Antibody variants against the probable RNA-binding protein MJ0652

The target was the probable RNA-binding protein MJ0652 from Methanocaldococcus jannaschii.

Target sequence: MVIFMTEEQKRKLTGKMKRMLRAKAHHLEPVVWVGKEGSEKVIKEVDRQLKERGLIKVKVRKAALLYEDKYEIAEKLAKACDAEVVSVVGHVITLFRPREGWKKYLAKKPKKKVKKDEKIIELFEKFKKKAVKE

Starting antibody Fv, numbered sequentially along each chain: VH: EVQLVQSGAEVKKPGSSVKVSCKASGGSLASLTISWVRQAPGQGLEWMGVIYHFVGKPNYAQKFQGRVTITADESTSTAYMELSSLRSEDTAVYYCARRPFKGLHFQYWGQGTLVTVSS VL: NFMLTQPHSVSESPGKTVTISCTRSSGSIRDIDVQWYQQRPGSAPTTVIYENSKRQSGVPDRFSGSIDSSSNSASLTISGLKTEDEADYYCQSNDYSKSLTVFGGGTKLTVL

All structures and binding effects described here were computed, and none was measured.

The first variant, H:K102E/L:Y96H (H: and L: mark the heavy and light chains; target residues have no prefix), was inferior to the starting sequence by the score. H:Lys102 had formed a salt bridge with Glu40, and L:Tyr96 had lain along Leu66 through Asp69. The variant could not be placed reliably. Reversing a charge beside acidic residues was a plausible cost, but so was shrinking the ring.

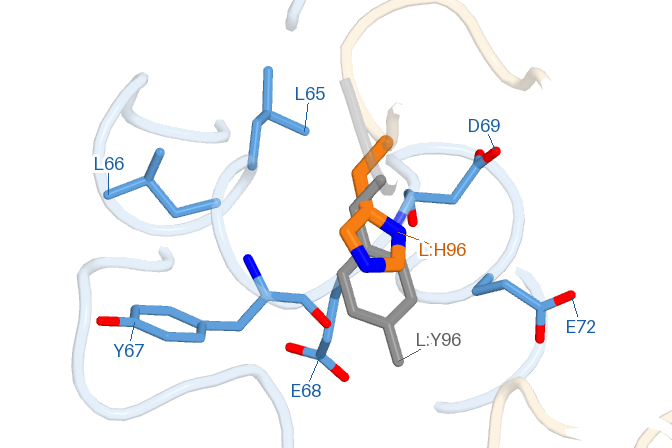
L:Y96H is shown beside target residues Leu65 through Asp69 and Glu72, with the old side chain gray, the new one orange and the target blue. Throughout, dashed lines are the polar contacts of just the one model drawn; the text counts only contacts that most of the models share.

H:T33Y was also inferior. H:Thr33 had hydrogen-bonded to Glu75, and no dependable pose emerged with tyrosine, perhaps because the ring was too bulky for this part of CDR-H1.

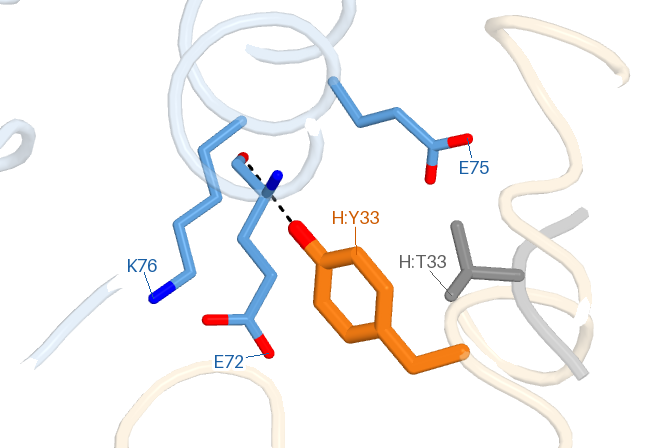
H:T33Y is shown with target Glu72, Glu75 and Lys76.

H:K57R/L:S97D was far superior by the score and became the parent sequence. In CDR-H2, H:Arg57 kept the lysine's packing against Tyr71 and added a hydrogen bond to it. In CDR-L3, where serine had only grazed Leu65, L:Asp97 made a backbone hydrogen bond to Lys70 and a hydrogen bond to His91. The pose also shifted, and neither change could be credited alone.

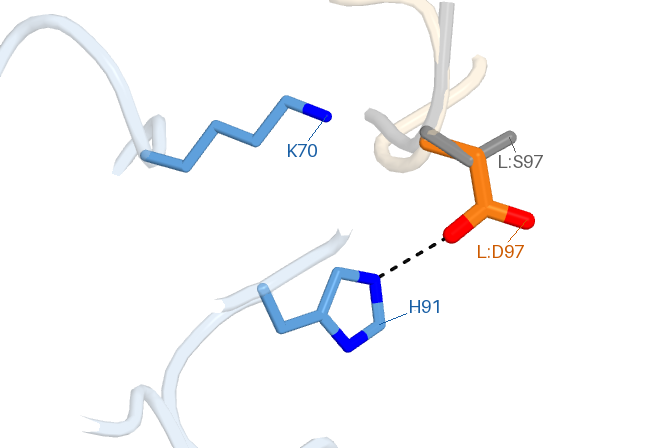
L:S97D is shown with target Lys70 and His91, the old binder overlaid on the new pose.

Against this new parent, H:F101W/L:S99A was inferior. The tryptophan in CDR-H3 kept the phenylalanine's contacts with Lys76 and also reached Glu40, Phe127 and the target's C-terminal end. Alanine, however, gave up the hydrogen bond from L:Ser99 to Asp69, a loss that may have outweighed the added surface.

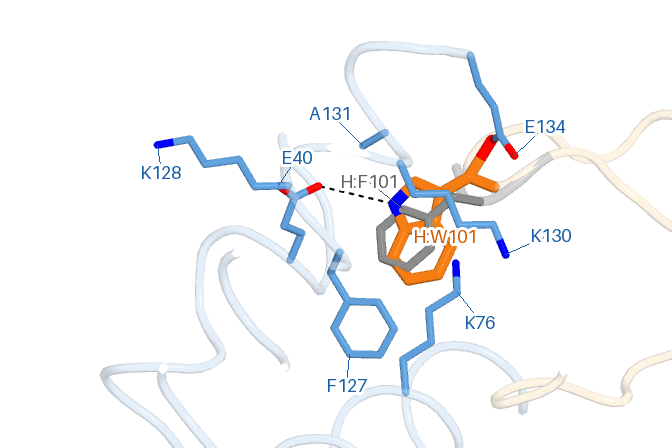
H:F101W is shown with target Glu40, Lys76, Phe127 and Glu134.

By the score, H:Y52N was far inferior. H:Tyr52 had hydrogen-bonded to Asp69 while resting against Asp69, Tyr71 and Glu72, and without it the pose was uncertain. Asparagine was probably too short to supply both the bond and the packing.

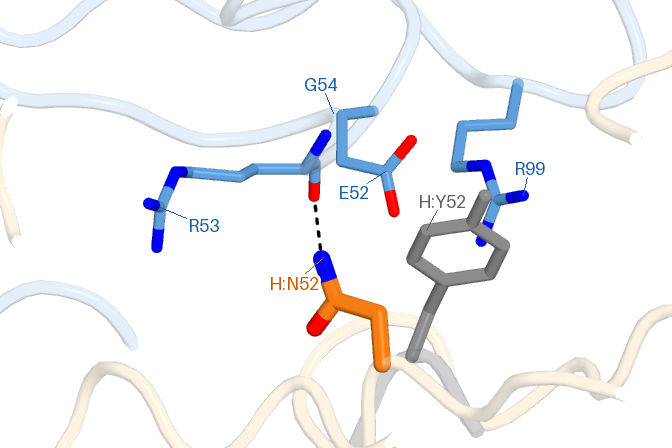
H:Y52N is shown with target Glu52, Arg53, Gly54 and Arg99, the old binder overlaid on the new pose.

H:L29F/H:L104Y came out inferior. H:Phe29 reached Glu75, Lys76, Lys79 and Phe127, where leucine had made no lasting contact. H:Tyr104 kept its predecessor's packing along Leu66 through Asp69 and added hydrogen bonds to the target backbone. These richer contacts did not explain the result.

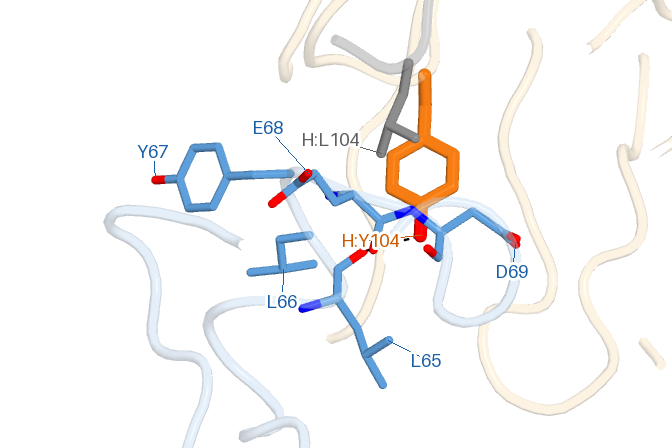
H:L104Y is shown with target Leu65 through Asp69.

H:A30S/H:K102R was slightly superior, and both changes were carried forward. H:Ser30 made a backbone hydrogen bond to Lys79 that alanine had lacked. H:Lys102 had by now been bonding to the backbone of Lys36 and Glu37 and touching Glu68. Arginine kept the Lys36 bond, leaned on Tyr67 and formed a salt bridge with Glu68. Its broad guanidinium group plausibly suited these aromatic and acidic neighbors, though either change could have supplied the small gain.

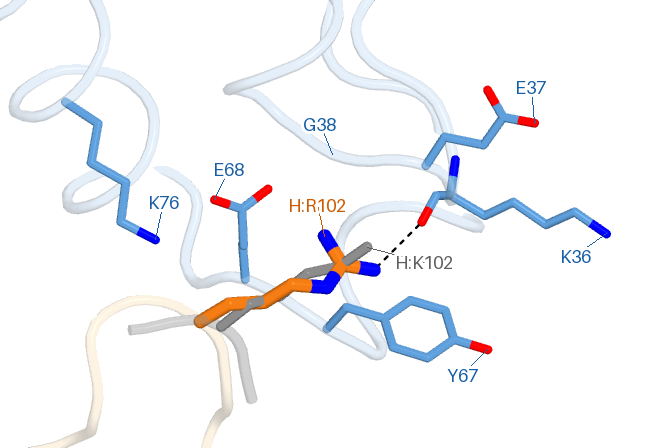
H:K102R is shown with target Lys36, Glu37, Tyr67 and Glu68.

The single change H:P58T was superior by the score and joined the parent sequence. Neither residue held a steady contact with the target, so the effect was presumably indirect, perhaps through a freer CDR-H2 backbone. The antibody resettled, with H:Ser30 gaining another hydrogen bond to Lys79 and H:Val55 meeting Tyr71. Hydrogen bonds to Glu75 from H:Thr33, H:His53 and H:Phe54 disappeared, suggesting they were dispensable.

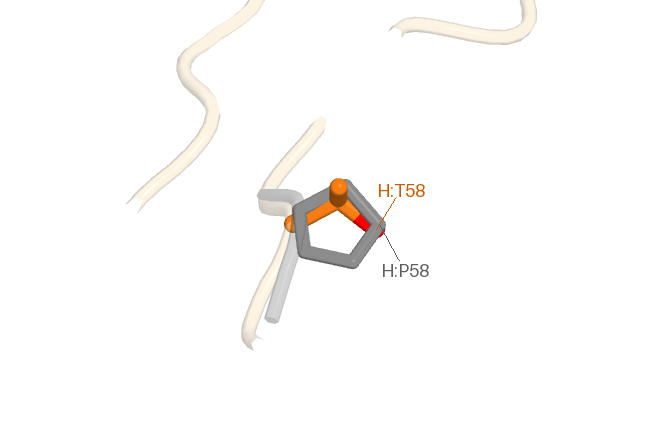
H:P58T is shown with the old binder overlaid on the new pose and no target residue near enough to draw.

H:R99H/H:F101L was far inferior to that parent. Histidine lost the salt bridge from H:Arg99 to Glu72. As the pose moved, leucine met Ala131 and Glu134 in place of the phenylalanine's partners, Glu40, Lys76 and Phe127. The missing charge pair was a likely cost, although it was not tested separately.

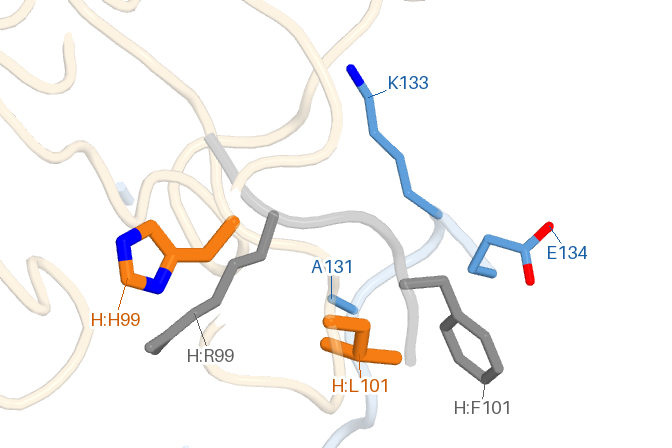
H:R99H/H:F101L is shown with target Ala131, Lys133 and Glu134, the old binder overlaid on the new pose.

The score rated H:F54Y/H:L104S inferior. In a shifted pose, H:Tyr54 retained the phenylalanine's contacts with Glu75, Ala78 and Lys79, and its additions included a hydrogen bond to the Ala83 backbone. H:Ser104 merely brushed Tyr67, where leucine had covered Leu66 through Asp69, so lost packing may have contributed.

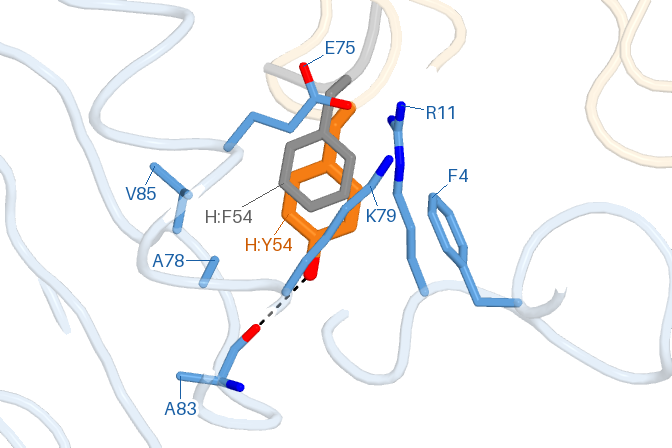
H:F54Y is shown with target Glu75, Ala78, Lys79, Ala83 and Val85.

H:L29F/H:F101G was about level with the parent sequence, which was retained. H:Phe29 only skimmed Phe4. Glycine lost the ring's packing against Glu40 and Phe127 but preserved the backbone hydrogen bond to Lys76. Unless the two changes offset each other, the main chain of H:Phe101 mattered more than its ring.

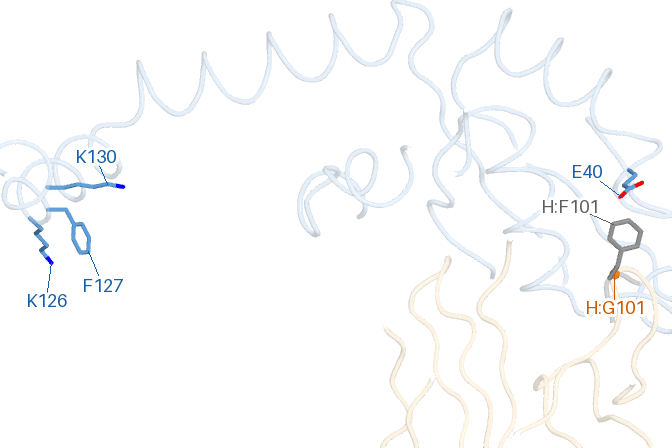
H:F101G is shown with target Glu40, Lys126, Phe127 and Lys130.

H:L29F/H:F54R was inferior by the score. Like the leucine before it, H:Phe29 found no stable partner. H:Arg54 still lay against Glu75, Ala78 and Lys79, but brought its positive charge close to that of Lys79, making repulsion a reasonable suspect.

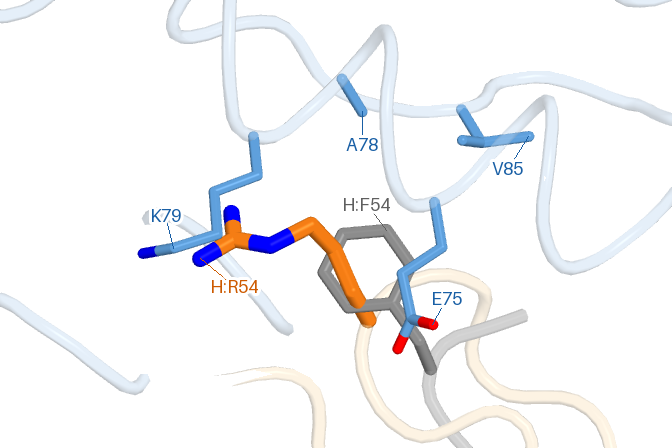
H:F54R is shown with target Glu75, Ala78, Lys79 and Val85.

On its own, H:R102G was far inferior. Glycine gave up the Glu68 salt bridge, the hydrogen bond to the Lys36 backbone and nearly all contact with Tyr67. H:Arg99 also switched from Glu72 to Asp69, while H:Thr33 and H:Tyr52 left Glu72. H:Arg102 therefore seemed to help hold the wider interface in register.

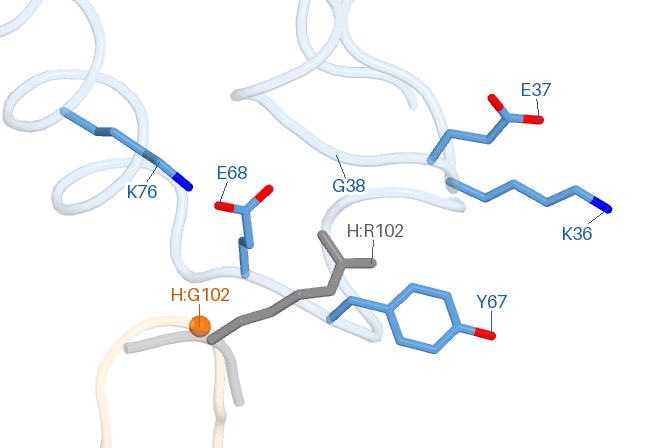
H:R102G is shown with target Lys36, Tyr67 and Glu68.

With H:F54Y/H:R57Y, the variant was slightly inferior. H:Tyr54 again kept the phenylalanine's packing and bonded to the Ala83 backbone, while H:Tyr57 touched Tyr71 without the arginine's hydrogen bond. The contacts offered no clear cause for the small decline.

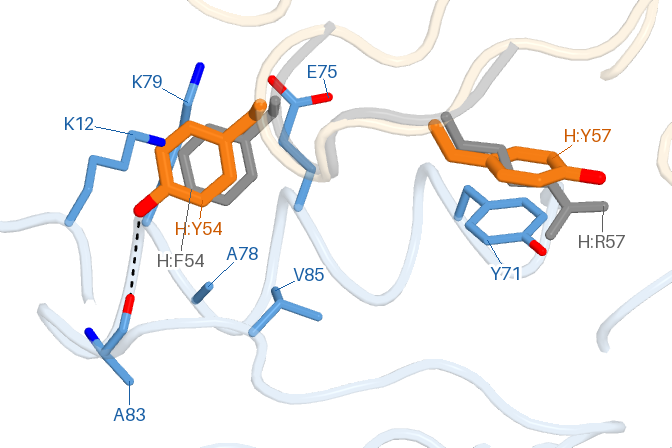
H:F54Y/H:R57Y is shown with target Tyr71, Glu75, Ala78, Lys79 and Ala83.

H:R57I was roughly equivalent by the score and was not carried forward. Isoleucine stayed against Tyr71 without hydrogen-bonding to it, suggesting that packing was enough here. This hinted that L:S97D had mattered more in the earlier pairing with H:K57R, though no variant isolated it.

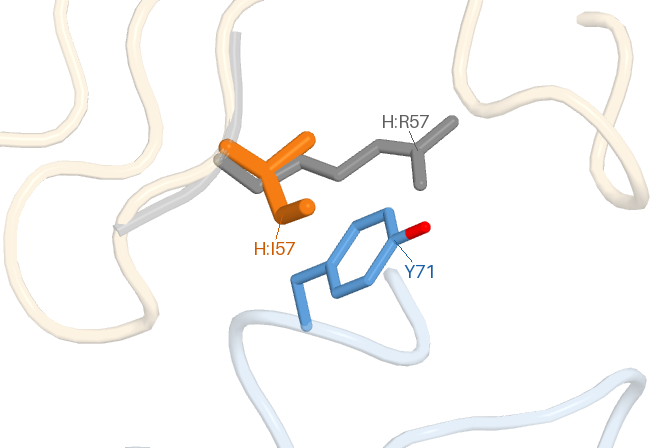
H:R57I is shown with target Tyr71.

The best design overall carried H:A30S/H:K57R/H:P58T/H:K102R/L:S97D. It was far superior to the start by the score, and its interface was predicted with confidence.

Final sequence: VH: EVQLVQSGAEVKKPGSSVKVSCKASGGSLSSLTISWVRQAPGQGLEWMGVIYHFVGRTNYAQKFQGRVTITADESTSTAYMELSSLRSEDTAVYYCARRPFRGLHFQYWGQGTLVTVSS VL: NFMLTQPHSVSESPGKTVTISCTRSSGSIRDIDVQWYQQRPGSAPTTVIYENSKRQSGVPDRFSGSIDSSSNSASLTISGLKTEDEADYYCQSNDYDKSLTVFGGGTKLTVL

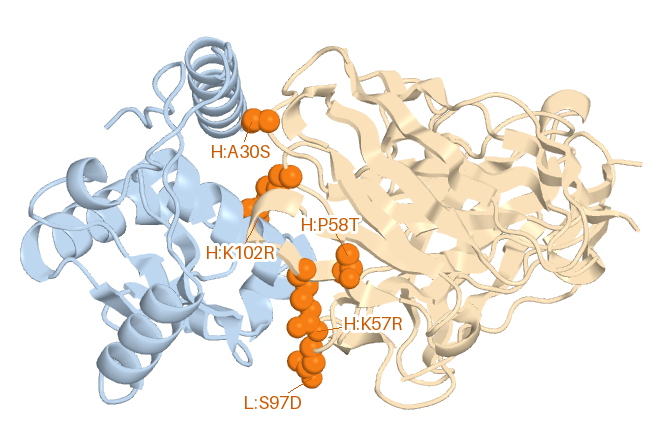
The final complex is shown with the target pale blue, the binder pale orange and the side chains that differ from the start as orange spheres.

The predictions favored a binder that met the target's Leu65 to Lys79 stretch with positive charge at the acidic residues and close packing around them. The clearest evidence supported H:Tyr52, with its ring and hydrogen bond at Asp69, and a long basic side chain, H:Arg102, at Glu68. Paired changes gave less direct support to H:Arg99 at Glu72, an uncharged ring at H:Phe54, aliphatic packing from H:Leu104, an aromatic L:Tyr96, and small hydrogen-bonding residues at L:Asp97 and L:Ser99. Away from direct contact, H:Thr58 was preferred to proline, while the side chains of H:Arg57 and H:Phe101 tolerated some replacements. The predictions argued against shortening H:Tyr52, removing the charges of H:Arg99 or H:Arg102, putting a large ring in place of H:Thr33, or setting a positive charge beside Lys79. Extra contacts from larger aromatic residues were no guarantee of better predicted binding.